# An antibody against a Dyadobacter PIN-like protein

The binder covers a patch of helices, strands and loops, where hydrophobic side chains lie among charged ones. This surface belongs to a DUF5615 family PIN-like protein from an unclassified Dyadobacter, and the binder is an antibody Fv. Nothing here is measured: structures and binding effects alike are computed predictions.

Target: MMRILADENIDYPVIRNLRELGFEVFSIMDMHQGEDDNFVLSVANELDCILLTNDKDFGDLVIRKQLPHKGVILLRLSSQSVTEISDVIVKILQTYSEQIINKFTLVSDTKIRIR

Starting antibody: VH: EVKLHQSGAELVNPGASVKISCKAPGYNSPLYKVEWVKQRPGHGLEWIGEINTVLRKINYNEKFKDKATFTADTSSNTAYMQLSSLTSDDSAVYYCAKEIWLYWGQGTTVTVSS VL: DIELTQSPSSMYASLGERVTITCKASQDVKKRLNWFQQKPGKSPKTLIYHAKYLDDGVPSRFSGSGSGQDYSLIISSLEFEDMGIYYCLQQSKNPSTFGGGTKLELK

Folding the sequences together gives this model.
Amino acid sequence: MMRILADENIDYPVIRNLRELGFEVFSIMDMHQGEDDNFVLSVANELDCILLTNDKDFGDLVIRKQLPHKGVILLRLSSQSVTEISDVIVKILQTYSEQIINKFTLVSDTKIRIR
Amino acid sequence: EVKLHQSGAELVNPGASVKISCKAPGYNSPLYKVEWVKQRPGHGLEWIGEINTVLRKINYNEKFKDKATFTADTSSNTAYMQLSSLTSDDSAVYYCAKEIWLYWGQGTTVTVSS
Amino acid sequence: DIELTQSPSSMYASLGERVTITCKASQDVKKRLNWFQQKPGKSPKTLIYHAKYLDDGVPSRFSGSGSGQDYSLIISSLEFEDMGIYYCLQQSKNPSTFGGGTKLELK
């Protein structure tokens, strides 16, 4: 029963695919206009969500500045395919479901790093 | 095709109220945030406001804050807009939209009789 | 309120022609700008969200570009079914606001 908040840089077709597969995904694009990264983290914490983002600045916020979070997944993928990106996210959520909670997870083309 | 389904056309007297429904059909199509829009010939499109069922927040365009009231029933995936104290200026087509405007309702024509 | 100014307000174009419609915002809308098409008697249909991304099922002849205050919708090769009115919408700041529309007619 993992809840996910997608940052505004996650393409809406990816969010739609995840929802169709039965994941509970909220999108910041549905919720607010023009908000900063601190607000995005506060929404994720309030809703008890793991944050899904392409914005590397969240690594600075949660690792270096140690701001509170319920988990952050940073995607650094070269693919632009909705299907390929969705498949990666699904695999992470299914394979590492307990390990990513409250952790910063970097997902690249070749590796997954959980901190 | 997934579309929002709005209630049918309304012909109403001045001073009355009307309540327009906007239903998201199909399985697992939660409302999240619903936008409401007014369209009149010669006046373009006007944003009336939005209801966010996740954050439990309503934002009205100041122009419509005394005209429109939003509610939602998440168990039936239906949003509502009530227009009160109707005048001829309220005669228009009203739309709902969701998911960053990617889904639109078919429109509801409201005609306020003279 | 952020004002959106579309240009042109109407235009005639031939089949196969490249068409460009512009939308200028009174302040930075941070790429939170959508493009809609509306045909007579129909509800709006979203073409482009966040300035440049096509919705599913939108033909690839449509594209969007821009940043800050200046945005464009481009139809690379006009087809008969592209007739209608095109609108921009900003959702960067409440109240969300619409452009005045651009009516596209065949020559």

Residues are numbered sequentially along each chain, not by an antibody scheme. Each mutant is made from, and compared with, the current lead, meaning the best design so far.

## CDR-L3 and CDR-H2

If the light N94→R mutant were made, would it lose grip on the target? No, its predicted grip tightens greatly, and it becomes the current lead. The starting antibody has no reliable pose, whereas this one settles with R94, in CDR-L3, grazing target H32 and Q33. Such light contact hardly explains so large a gain.

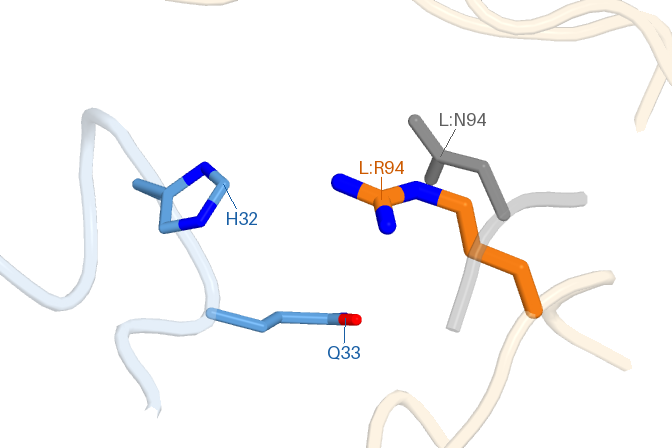
Light N94→R beside target H32 and Q33, with the old side chain gray, the new one orange and target residues blue. The close-ups each come from a single predicted structure, whose polar contacts are dashed; the text follows the consensus of the predictions, so the two can differ.

Is heavy N52→V harmful or helpful? Helpful, the model suggests, and it is carried forward. In CDR-H2, asparagine only brushes target M31, while valine packs against it. A nonpolar side chain probably makes a better partner for methionine.

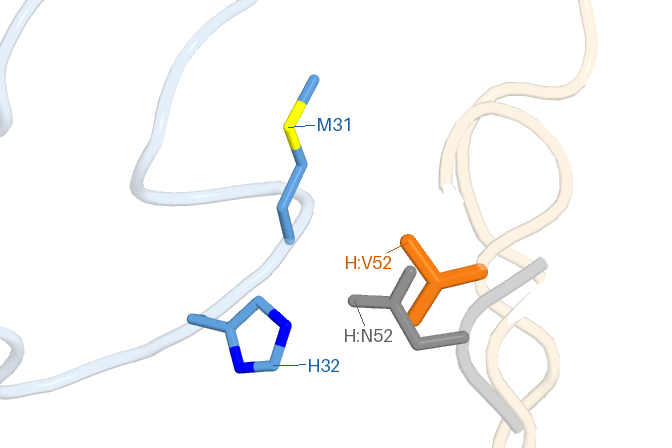
Heavy N52→V with target M31 and H32.

What does heavy V54→Y do to binding? Predicted binding is about unchanged, so valine stays. Both residues in this CDR-H2 position rest on target F26 and L47, and tyrosine adds hydrogen bonds to target D30 and the S27 backbone. Heavy Y32 gains target V25 while heavy E99 leaves target Y12. Extra hydrogen bonds need not bring a net gain.

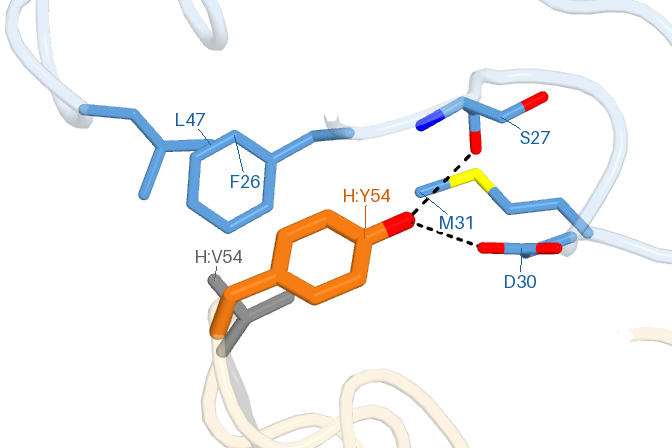
Heavy V54→Y with target F26, S27, D30, M31 and L47.

## CDR-H3 and the surrounding loops

Were the binder to carry heavy I100→T, how would it fare? Far worse than the current lead, by prediction. Isoleucine in CDR-H3 nestles against target Y12 and M29; with threonine, no dependable pose emerges. The smaller, more polar residue probably cannot sustain that hydrophobic contact.

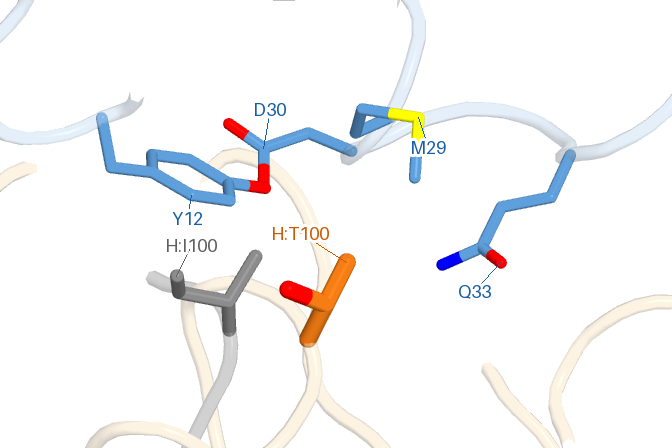
Heavy I100→T with target Y12, M29, D30 and Q33.

Would light R32→V cost the binder some grip? Yes, its modelled grip loosens. This CDR-L1 arginine just reaches target E8 and M29, whereas valine lies against target Q33 instead. The shorter side chain may leave the space beside M29 unfilled.

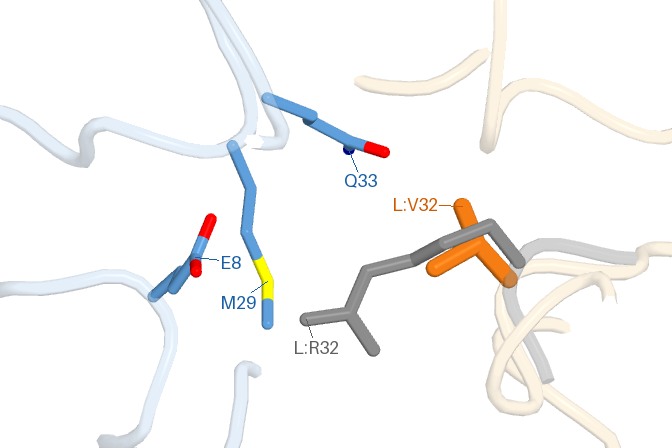
Light R32→V with target E8, M29 and Q33.

Does light S92→T help or harm? Neither, according to the prediction. Serine in this CDR-L3 position has no lasting target contact, and threonine merely skims target Q33, apparently too lightly to matter.

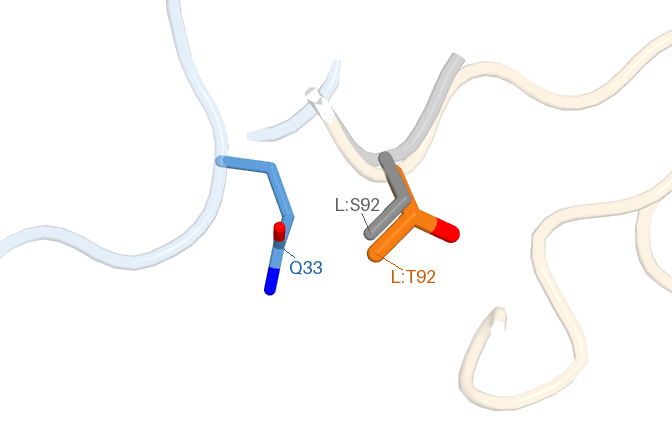
Light S92→T beside target Q33.

What do heavy L55→Y, heavy I100→Y and light D55→H do together? They severely impair predicted binding, leaving the pose uncertain. In the current lead, heavy L55 in CDR-H2 packs against target M31 and L47, heavy I100 meets target Y12 and M29, and light D55 in CDR-L2 forms a salt bridge with target R16. Bulky tyrosines may crowd these sites, but no single mutation can be blamed.

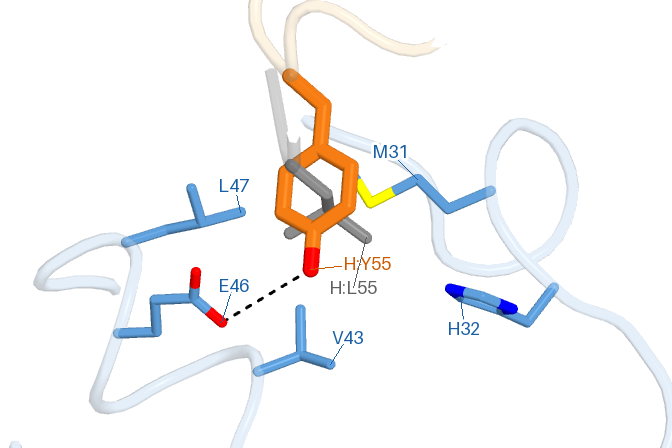
Heavy L55→Y with target M31, H32, V43, E46 and L47.

How would a binder carrying light R32→F compare with the current lead? It is expected to be on par. Phenylalanine packs against target M29, which arginine only grazes, though heavy L55 loses target L47 and light R94 loses a hydrogen bond to the target M31 backbone. Taken with the valine mutant, this suggests that size matters more than charge here.

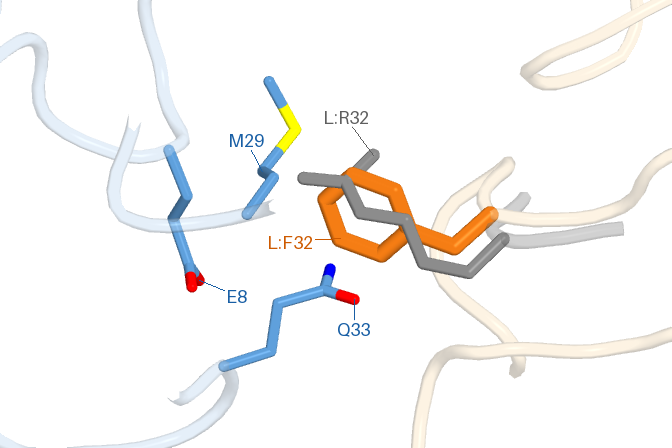
Light R32→F with target E8, M29 and Q33.

If heavy I100→S were made, would the grip weaken? Yes, drastically in the model. As with threonine, the pose becomes unreliable. Serine offers even less nonpolar surface to target Y12 and M29, supporting the inference that isoleucine anchors the interface.

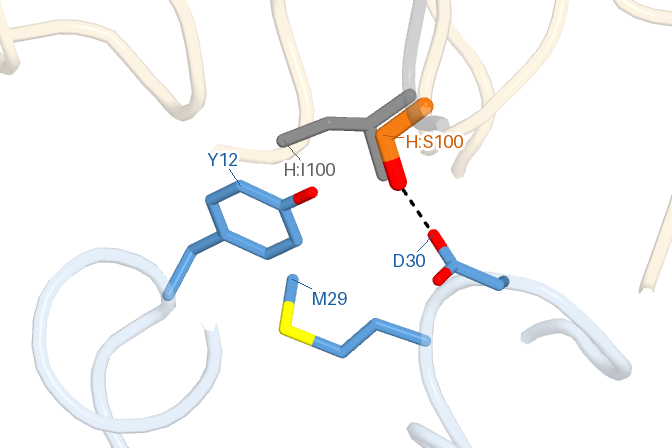
Heavy I100→S with target Y12, M29 and D30.

## CDR-H1 and CDR-L3

Is heavy Y32→F harmful or helpful? Harmful, by prediction. The CDR-H1 tyrosine lies against target R19 and F26. Phenylalanine keeps F26 but trades R19 for target D30 and M31, and light R94 loses its bond to that M31 backbone. The hydroxyl may help position the ring.

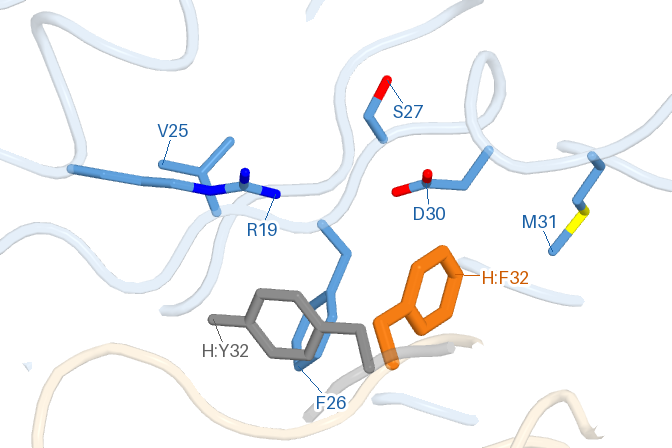
Heavy Y32→F with target R19, V25, F26, S27, D30 and M31.

What effect does light K93→T have? It leaves computed binding much the same. The CDR-L3 lysine barely reaches target Q33 and threonine makes no persistent contact, so there seems little to lose.

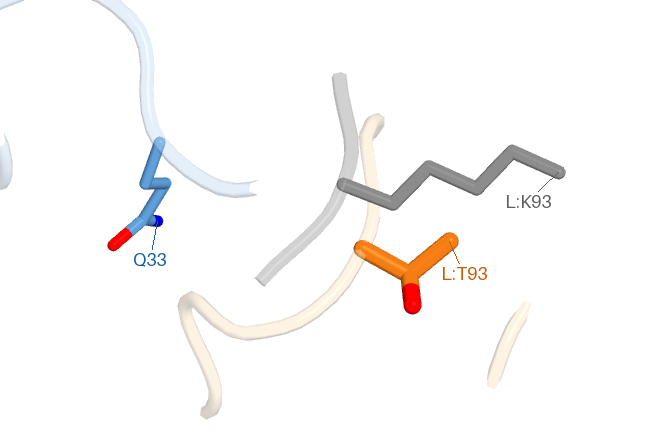
Light K93→T beside target Q33.

Were the binder to carry light R94→D, how would it fare? Likely level with the current lead, the model says. Arginine by now hydrogen-bonds to target H32 and the M31 backbone. Aspartate holds no stable contact, and heavy L55 slips off target L47. The contacts do not explain this tolerance, but positive charge at light 94 appears dispensable in this background.

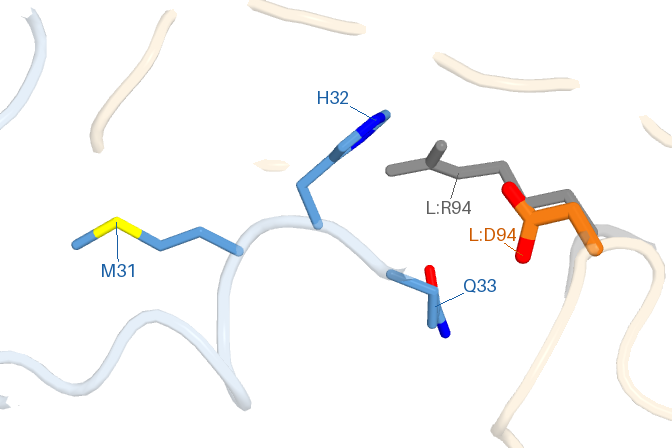
Light R94→D with target M31, H32 and Q33.

Would a mutant combining heavy Y32→F, heavy K57→A and light D56→N lose grip? No, its predicted grip stays about the same. Heavy F32 keeps target F26 but loses R19, and neither residue at heavy 57, in CDR-H2, steadily touches the target. In CDR-L2, light D56 forms a salt bridge with target R16 but sits near the like charge of target E20; asparagine gives up the bridge and hydrogen-bonds to E20. Relieving that repulsion might offset the cost of heavy Y32→F, though this mutant cannot separate the effects.

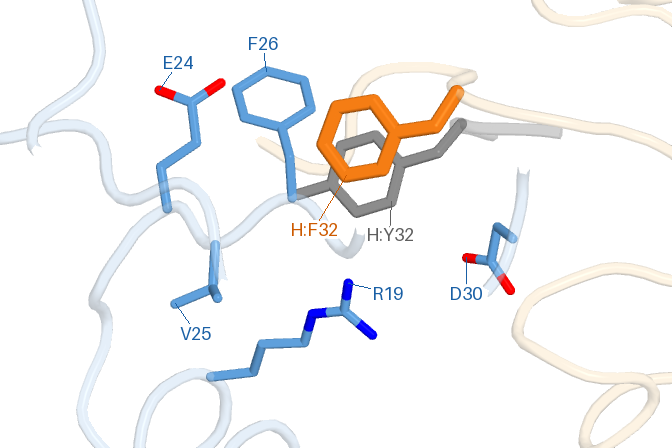
Heavy Y32→F with target R19, E24, V25, F26 and D30.

Is light S92→Y a help or a hindrance? Neither, as modelled. Serine stays clear of the target, and even tyrosine only brushes target Q33. Like the threonine mutant, this suggests a tolerant position at the rim.

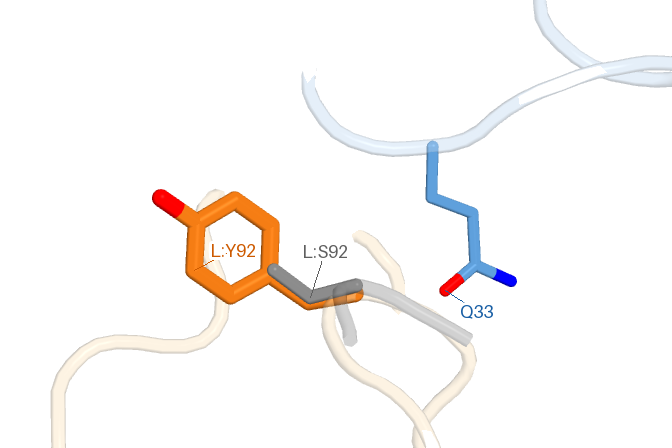
Light S92→Y beside target Q33.

## CDR-L2, CDR-H1 and CDR-L3

What does light Y53→H do to binding? It impairs predicted binding. The CDR-L2 tyrosine hydrogen-bonds to target D11 and packs against D11 and P13, while the shorter histidine keeps no regular contact. Light Y49, light H50 and heavy L102 also lose their packing on target P13, Y12 and R16, respectively. New hydrogen bonds from heavy E99, heavy I100 and light S96 apparently fail to compensate.

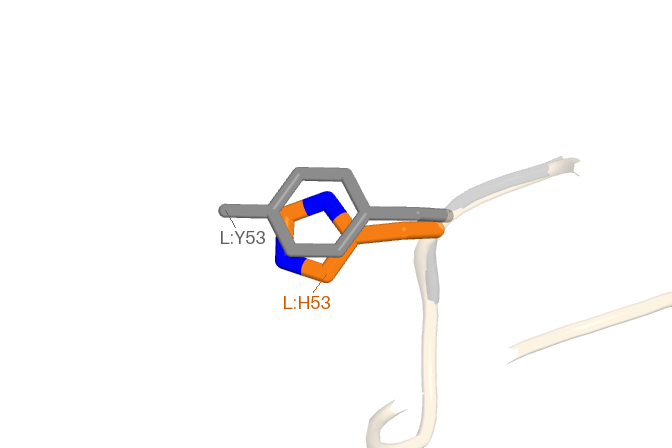
Light Y53→H, with the old binder laid onto the new pose and no target residue near enough to draw.

How would light D55→N fare against the current lead? About equally, by prediction, so it is not adopted here. The salt bridge to target R16 becomes a hydrogen bond, and heavy E99 comes off target Y12. A neutral polar partner seems to suffice at this position.

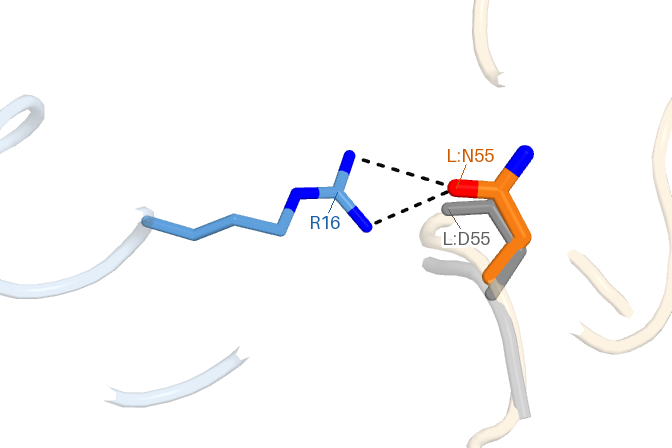
Light D55→N with target R16.

If heavy K33→N were made, would the binder lose grip? No, its expected grip tightens, and this mutant becomes the current lead. Both residues, in CDR-H1, pack against target D30, so the gain may lie nearby. Heavy Y32 picks up target V25, heavy E99 moves from target Y12 to R19, and light S96 hydrogen-bonds to target H32. Perhaps the shorter side chain lets the loops settle better.

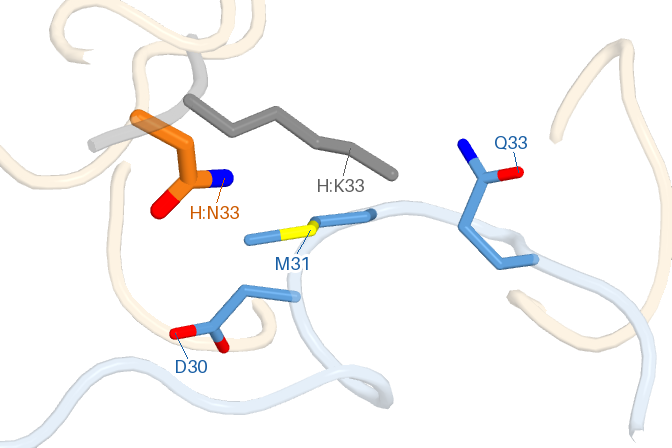
Heavy K33→N with target D30, M31 and Q33.

Are light D55→N, Q91→M and P95→T together harmful or helpful? Helpful, the model indicates, and all three are kept. Light N55 again swaps a salt bridge for a hydrogen bond to target R16. In CDR-L3, M91 gives up glutamine's packing on target H32, while T95 grazes H32 where proline made no steady contact. Light R94 exchanges packing on H32 for a hydrogen bond from its own backbone, and the heavy I100 backbone bonds to target D30. Replacing proline may free the loop, but no mutation can be credited individually.

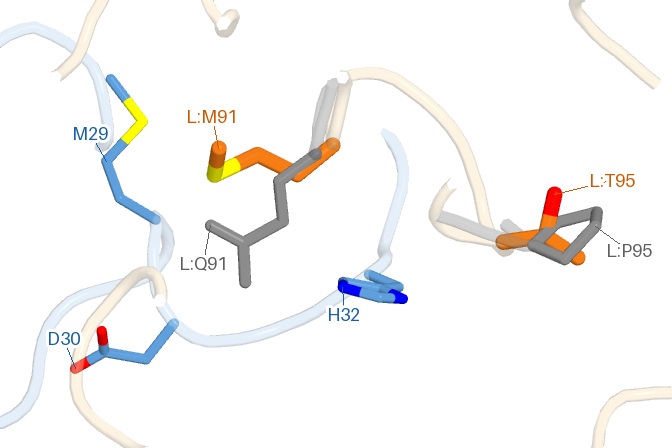
Light Q91→M and P95→T with target M29, D30 and H32.

## The whole interface

The best design carries heavy K33→N and N52→V with light D55→N, Q91→M, N94→R and P95→T. It has a confident modelled interface and is predicted to bind far better than the starting antibody.

Final antibody: VH: EVKLHQSGAELVNPGASVKISCKAPGYNSPLYNVEWVKQRPGHGLEWIGEIVTVLRKINYNEKFKDKATFTADTSSNTAYMQLSSLTSDDSAVYYCAKEIWLYWGQGTTVTVSS VL: DIELTQSPSSMYASLGERVTITCKASQDVKKRLNWFQQKPGKSPKTLIYHAKYLNDGVPSRFSGSGSGQDYSLIISSLEFEDMGIYYCLQMSKRTSTFGGGTKLELK

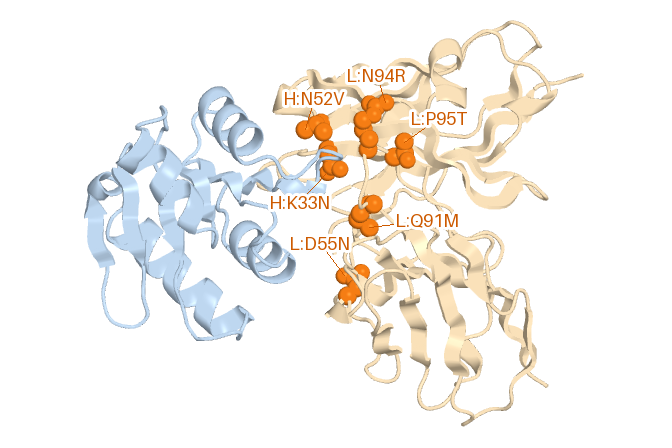
The final complex, with the target pale blue, the binder pale orange and side chains that differ from the start as orange spheres.

The predictions favor a hydrophobic center: isoleucine at heavy 100 against target Y12 and M29, and valine at heavy 52 against target M31. Heavy V54 and L55 extend this packing over target F26, V43 and L47. Tyrosines are preferred at heavy 32, against target R19, V25 and F26, and at light 53, against target D11 and P13. Light 32 does best with a large side chain that reaches target M29.

Around this center, the models favor asparagine over lysine at heavy 33, beside target D30, and accept aspartate or asparagine at light 55, facing target R16. Target H32 is held by heavy E35, W47 and E50, light S96 and the light R94 backbone. Light 92 and 93 tolerate the changes tried, and light 94 takes arginine or aspartate.

The predictions argue against small polar residues at heavy 100 above all, and also against valine at light 32, histidine at light 53 and phenylalanine on its own at heavy 32.